# Fitting a minibinder to a DUF2087 protein

A tryptophan stands out on one helix of this site, next to an arginine and a short way from a stretch rich in acidic side chains. The target is a DUF2087 domain-containing protein from Haloarculaceae, and the binder is a helical minibinder of 80 residues.

Target sequence: MRYKVAPPARSCSFLETARTAIPLVPDSEADCCRAIQTATDVSDRETVQEYLVFLQALGLVAESDRGYYRTREDVDRADLATAFEESVFGVDMLLAALGSEPIDTDAAFDAVRDEIPRWERERHADWGPVWRERVTNLLEWAEIFGLAEKTDGGYRHPIKHGTDR

Starting binder: MKPRLTKEDFALVRELRKRLLVLQDLLLDKAEKTGNKEVIKKAEEVIMEMWSLTSREIYDMYKRGEFPKLEKKAREVIAQ

This is the structural model for those sequences.
């Protein structure tokens, strides 16, 4: 089963480093994970696997019958923001909860908690802490990709010039 | 080169996710009430299928007319 959830936030520079570790010719998941481990400071295999899936969700890596490979096209920050919103679980519901007034991470979690299915809550004895961490990761990546603005009071929609807020 | 989802498209996806949440709850209720292990397994498979969908996948499924097939699959398990 594929989990398209956000791992701990890093940087766009980290994404480029991890992406370039993946070969252009398909390779196994195990070898791709090892390549990322060698190229970055992430040593934990489970965490590296989450980043591989995240790269895939962002369109930086693709999967074939023969394994994973790096996509050939360069992507800019706007492309990453679009992929993040469309292909990472939870982003659209979290961004819909943001407004002009900042909310902190606890308020963001509370705003989306009823949209977390009962199935997830029953699978994880510690689902609250797990989903608080996922919300934190989502907000931090959203800020990195320009989809949210971090302030002293928390997160809000980015300030735009115009009326299409 | 697929067109990017609009804000209206995301609003549609959020409504479709709400419909899936209702079905997931009903599937879980069915799995808890039935004594049939095959029905339990099928309910869990459909729940996992629904849970794993991205916003782009839900939208594309809806536009291809495949979203009602997913809903029907769930309802058939619930009816067993």

All structures here are predicted, and every outcome is computed from the modelled interface rather than measured.

That tryptophan is the target's W119, and the binder meets it with L28 from helix 1 and E44, I47 and M48 from helix 2. The binder's N-terminal loop, early helix 1 and the start of helix 3 face the target's acidic stretch, including E85, E86 and D92. Each mutant is made from the best design so far, the parent, and compared with it.

## 1. F to R at position 10

Here F to R at position 10 lowers predicted binding sharply. In helix 1 of the parent, F10 lies against the target's E85, E86 and D92. The arginine forms a salt bridge with E85 but gives up that broad packing, so a complementary charge seems a poor substitute for the flat ring.

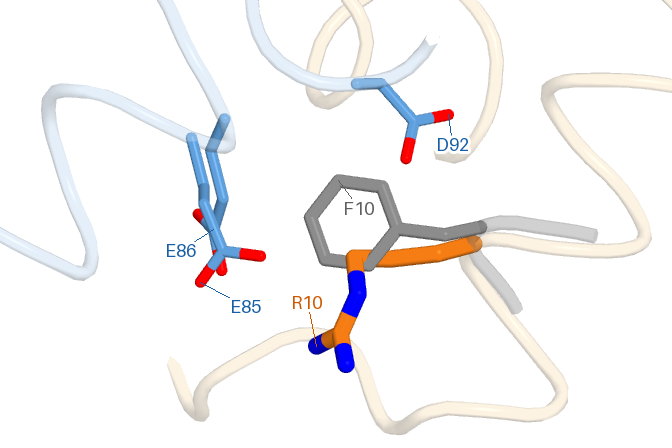
F to R at position 10, with the old side chain gray, the new one orange and the target's E85, E86 and D92 blue. Here and below, any dashes link polar atoms that lie close in one sampled model; the discussion ignores those that don't recur across predictions.

## 2. L to F at position 5, M to I at position 48

With L to F at position 5 and M to I at position 48, the binder is predicted to fall far short of the parent. In the N-terminal loop, F5 keeps the leucine's packing and backbone hydrogen bond with the target's E86. In helix 2, the shorter, branched I48 loses the methionine's contact with the target's W119. That is the visible cost, though neither change is tested alone.

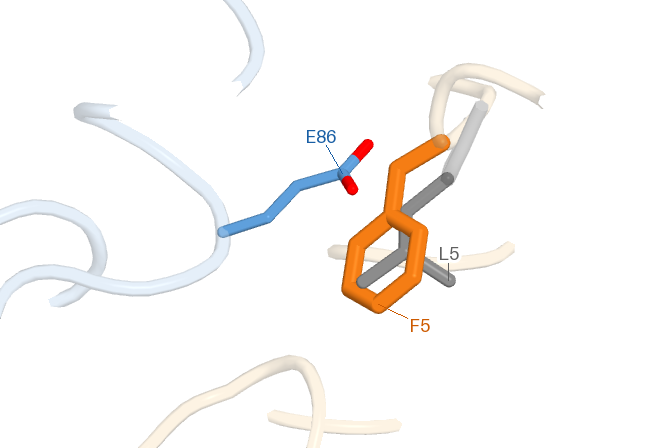
L to F at position 5, beside the target's E86.

## 3. L to N at position 5

Taken on its own, L to N at position 5 appears to disfavor binding strongly in the model. The parent's L5 holds the loop against the target's E86, but the mutant cannot be placed reliably, so its contacts are unknown. A small polar side chain may support this loop poorly.

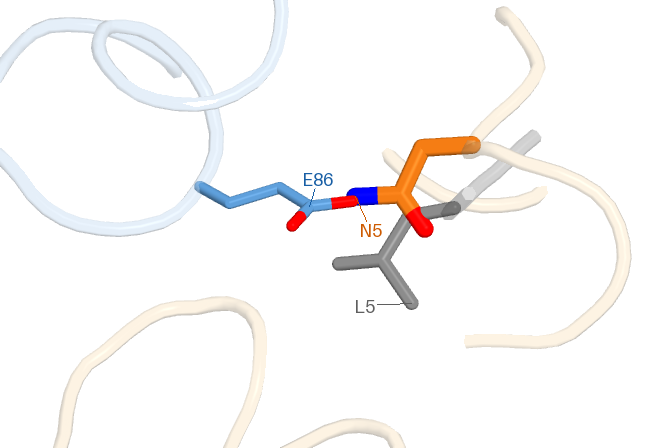
L to N at position 5, with the target's E86.

## 4. D to W at position 25, I to V at position 47

D to W at position 25 with I to V at position 47 is a large predicted loss for binding. In helix 1, D25 only grazes the target's R118, and W25 finds no stable partner. In helix 2, V47 still packs against the target's W119. Elsewhere, the binder's D29 loses its salt bridge to R118, L21 leaves the target's P117, and W51 stops packing against its E120. The pair seems to unsettle the whole patch.

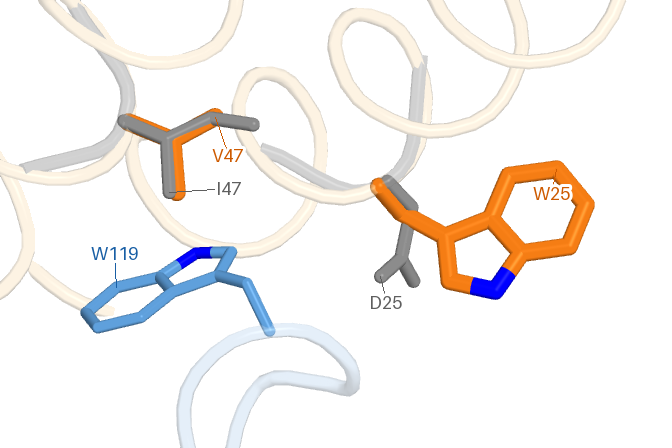
D to W at position 25 and I to V at position 47 near the target's W119, with the old binder laid onto the new pose.

## 5. W to G at position 51

The mutant with W to G at position 51 has predicted binding on par with the parent's. In helix 2, W51 packs against the target's F89, P117, E120 and W131 and hydrogen bonds to E120, whereas glycine merely brushes F89. The binder's E44 gains a salt bridge to the target's R123, but the contacts hardly explain why so large a deletion is tolerated. The parent keeps W51.

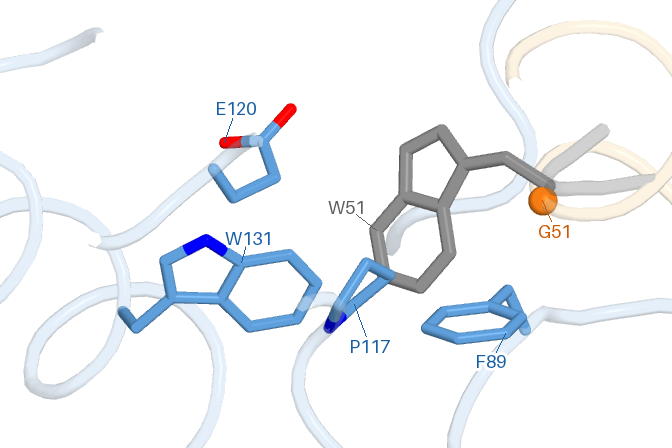
W to G at position 51, among the target's F89, P117, E120 and W131.

## 6. L to D at position 5, S to P at position 55

Here L to D at position 5 and S to P at position 55 lower predicted binding sharply. Both original residues hydrogen bond to the target's E86 through their backbones, and S55, at the start of helix 3, also bonds to its D92. The mutant has no trustworthy pose. Aspartate brings negative charge to an acidic surface and proline lacks a backbone NH, so either could be responsible.

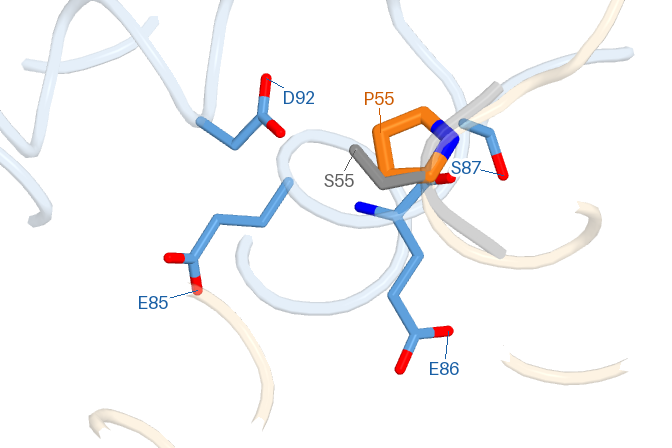
S to P at position 55, with the target's E85, E86, S87 and D92.

## 7. F to W at position 10

With F to W at position 10, the binder is expected to underperform the parent by a wide margin. The indole packs against the same target residues, E85, E86 and D92, but the binder's nearby R14 loses the target's A96. Perhaps the larger ring displaces helix 1. Together with the arginine mutant, this suggests a position sensitive to shape.

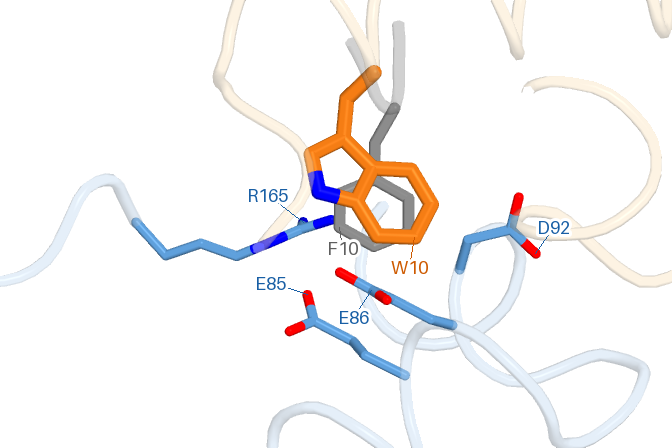
F to W at position 10, with the target's E85, E86, D92 and R165.

## 8. R to V at position 17, L to I at position 21

Taken together, R to V at position 17 and L to I at position 21 appear to disfavor binding in the model. Both lie in helix 1. R17 packs against the target's F89 and forms a salt bridge with its D92, and valine does neither. I21 keeps the target's E115 but loses P117. Reach probably matters here, although the two effects cannot be separated.

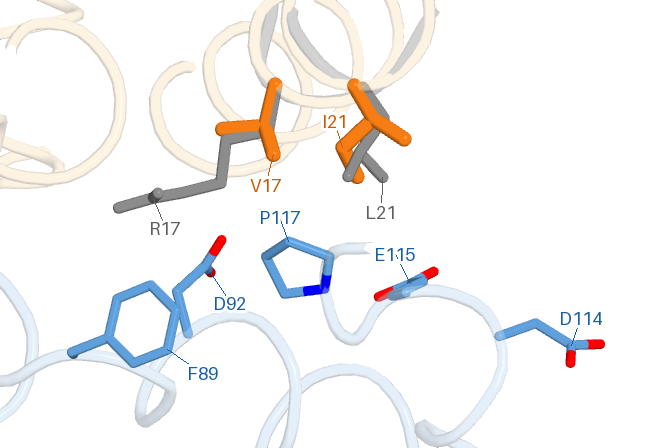
R to V at position 17 and L to I at position 21, facing the target's F89, D92, D114, E115 and P117.

## 9. R to E at position 4, F to R at position 10

R to E at position 4 with F to R at position 10 is a large predicted loss for binding. In the loop, E4 keeps the packing and hydrogen bond with the target's T82 but forfeits the salt bridge to its D79. R10 again pairs with the target's E85, and the binder's E32 loses its bridge to the target's R118. Since R10 is very costly alone, we learn little about position 4.

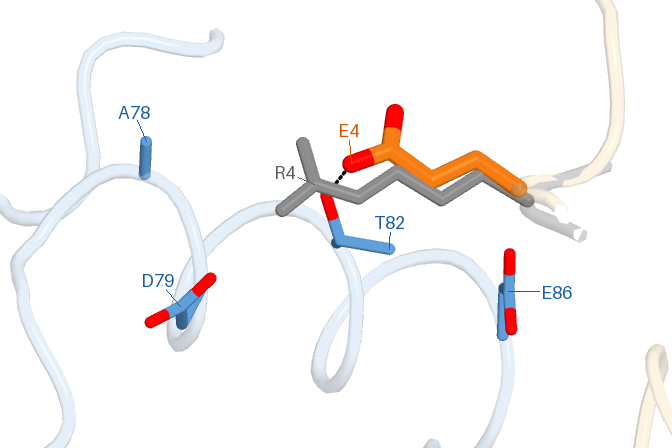
R to E at position 4, with the target's A78, D79, T82 and E86.

## 10. I to A at position 40, S to A at position 55

The mutant with I to A at position 40 and S to A at position 55 is predicted to bind more strongly than the parent. Position 40, in helix 2, has no lasting target contact before or after. A55 keeps its packing and backbone hydrogen bond with the target's E86 and now rests against its D92 instead of hydrogen bonding to it.

The interface also shifts. The binder's R17 gains the target's M93, and T54 bonds to the E86 backbone, while F10 loses E86, L21 loses P117 and E32 loses its bridge to R118. A small methyl group may let helix 3 sit well, but neither change can take sole credit. Both are carried forward.

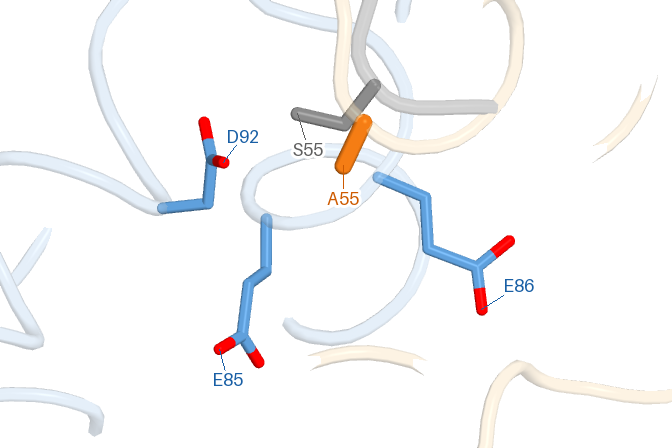
S to A at position 55, beside the target's E85, E86 and D92.

## 11. E to Q at position 32

Here E to Q at position 32 keeps predicted binding about steady. Late in helix 1, E32 sits near the like charge of the target's E122. Glutamine replaces that with a hydrogen bond, and the binder's L21 regains the target's P117. The repulsion apparently costs little, and the parent stays.

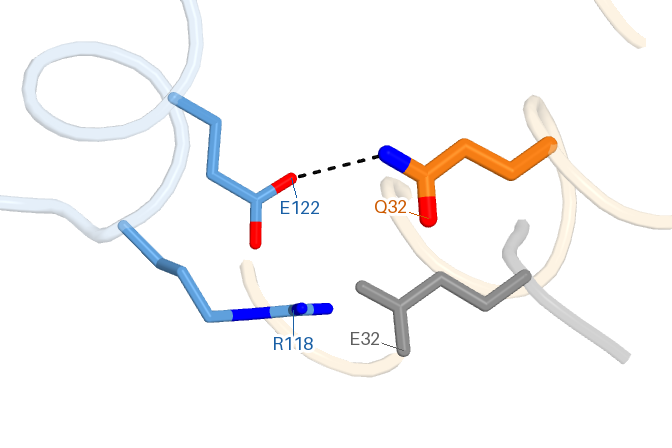
E to Q at position 32, near the target's R118 and E122.

## 12. F to N at position 10, S to V at position 52

With F to N at position 10 and S to V at position 52, the binder is predicted to fall well behind the parent. F10 packs against the target's E85 and D92, whereas N10 scarcely reaches E85. In helix 2, S52 only skims the target's M1 and F89, while V52 packs against its M1 and Y3. The binder's L21 also regains P117. Given the other mutants at position 10, the missing ring is the likelier cause.

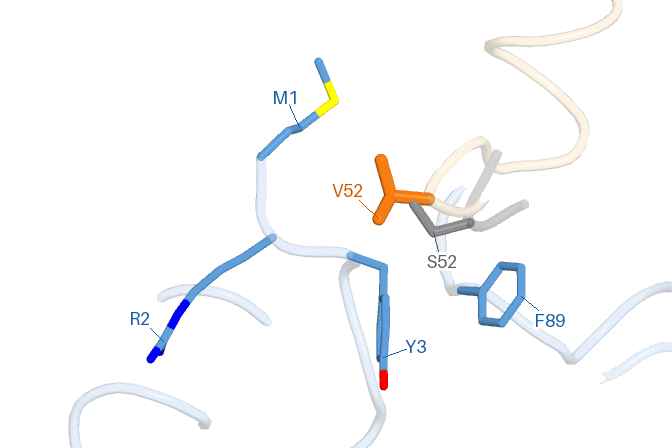
S to V at position 52, with the target's M1, R2, Y3 and F89.

## 13. Q to D at position 24

Taken on its own, Q to D at position 24 appears to favor binding in the model. Midway along helix 1, Q24 makes only glancing contact with the target's P117. D24 hydrogen bonds to the backbone of the target's R118 and W119, and a short carboxylate is well suited to capping exposed NH groups at the start of a helix.

The binder's F10, R14 and L21 gain packing against the target's E86, M93 and P117, respectively, although T54 loses its bond to E86 and A55 leaves D92. The aspartate plausibly helps seat helix 1, and this mutant becomes the parent.

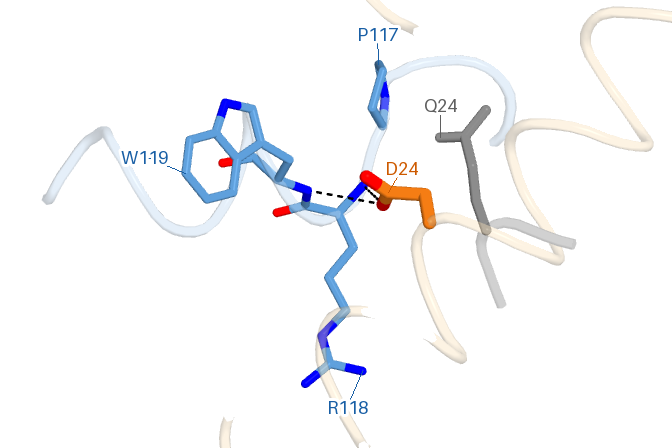
Q to D at position 24, with the target's P117, R118 and W119.

## 14. E to M at position 32, A to L at position 55

E to M at position 32 with A to L at position 55 is a large predicted loss for binding. In this parent E32 again bridges to the target's R118, which methionine hardly reaches. L55 keeps the backbone bond to the target's E86 but packs against its D92 instead. The binder's R14 trades the target's M93 and A96 for a salt bridge to D92, and L28 gains the target's E122. Since glutamine was tolerated at position 32 in the previous parent, I suspect the bulkier leucine.

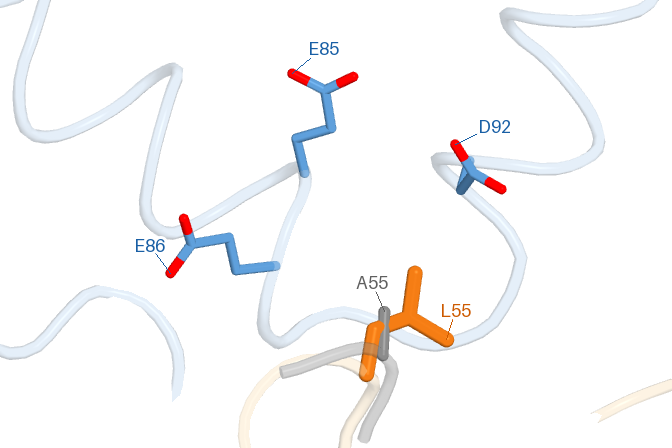
A to L at position 55, beside the target's E85, E86 and D92.

## 15. D to A at position 24, E to I at position 44

The mutant with D to A at position 24 and E to I at position 44 has predicted binding comparable to the parent's. A24 gives up the bonds to the target's backbone and packs against its P117, while I44 lies against its W119 as the glutamate did. The binder's D25 now packs against R118 and bonds to its backbone, and L21 gains the target's I116, though R14 loses M93 and I47 loses W119. D25 may be standing in for D24. Neither change is kept.

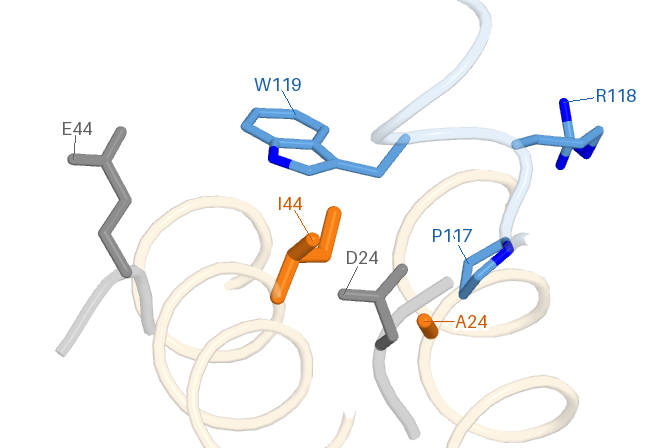
D to A at position 24 and E to I at position 44, around the target's P117, R118 and W119.

## 16. E to K at position 32, S to D at position 52

Here E to K at position 32 and S to D at position 52 leave predicted binding about level. K32 bridges to the target's E122 and sits near the like charge of its R118, reversing the glutamate's arrangement. Where S52 only grazes the target's R2, D52 packs against its K4 and F89 and forms a salt bridge with K4. Packing shifts both ways elsewhere, and the gains and losses seem to cancel. The parent stands.

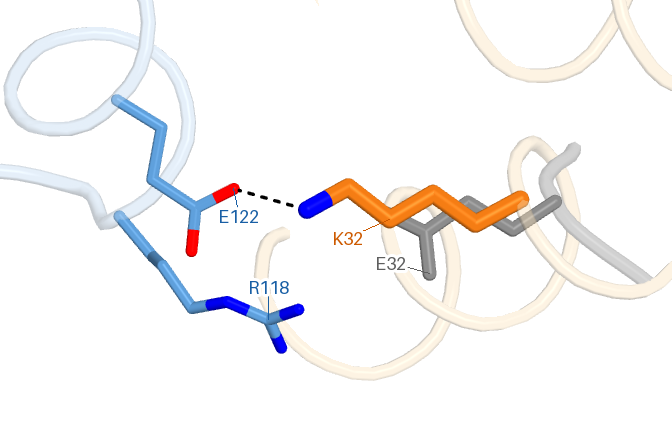
E to K at position 32, with the target's R118 and E122.

## 17. A to R at position 55

With A to R at position 55, the binder is predicted to underperform the parent. R55 keeps the contacts with the target's E86, adds packing against its F89 and D92, bonds to its V88 backbone and forms a salt bridge with D92. However, the binder's R17 loses its own bridge to D92, and R14 leaves the target's M93 and pairs with its E115. The new arginine seems to compete with those already in place.

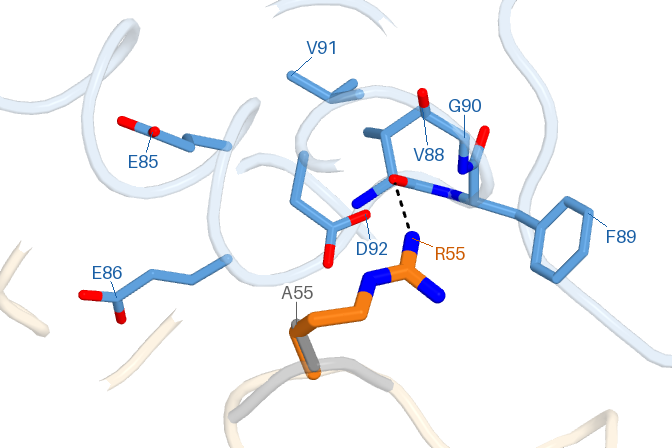
A to R at position 55, with the target's E85, E86, V88, F89, G90, V91 and D92.

## What the target wants

The best design is mutant 13, which carries Q to D at position 24, I to A at position 40 and S to A at position 55. Its interface is modelled with confidence, and its predicted binding is far better than the starting binder's.

Final binder: MKPRLTKEDFALVRELRKRLLVLDDLLLDKAEKTGNKEVAKKAEEVIMEMWSLTAREIYDMYKRGEFPKLEKKAREVIAQ

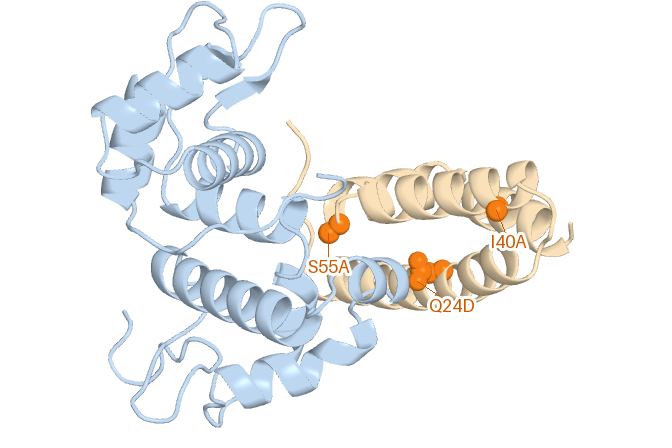
The final complex, with the target pale blue, the binder pale orange and the side chains that differ from the start as orange spheres.

Along the target's acidic stretch, the predictions favor close fit over added charge. The binder's L5, A55 and R56 hold the target's E86 through backbone hydrogen bonds, and F10 covers E85, E86 and D92. Leucine is preferred at position 5, phenylalanine at 10 and a small side chain at 55. The final model pairs the binder's R4, R17 and R56 with the target's D79, D92 and E86, yet extra arginines at 10 or 55 do worse.

Around the target's R118 and W119, the predictions favor a short acid able to reach the backbone, supplied by the binder's D24, with D25 and D29 pairing with the R118 side chain. The binder's L21 covers the target's P117, and L28, I47 and M48 pack against W119. Positions 32 and 51 appear more forgiving than their contacts suggest. The changes to avoid are a polar residue at 5, any of the tested replacements for F10 and bulk at 55, with more tentative cautions against proline at 55, tryptophan at 25 and shorter side chains at 17 and 48.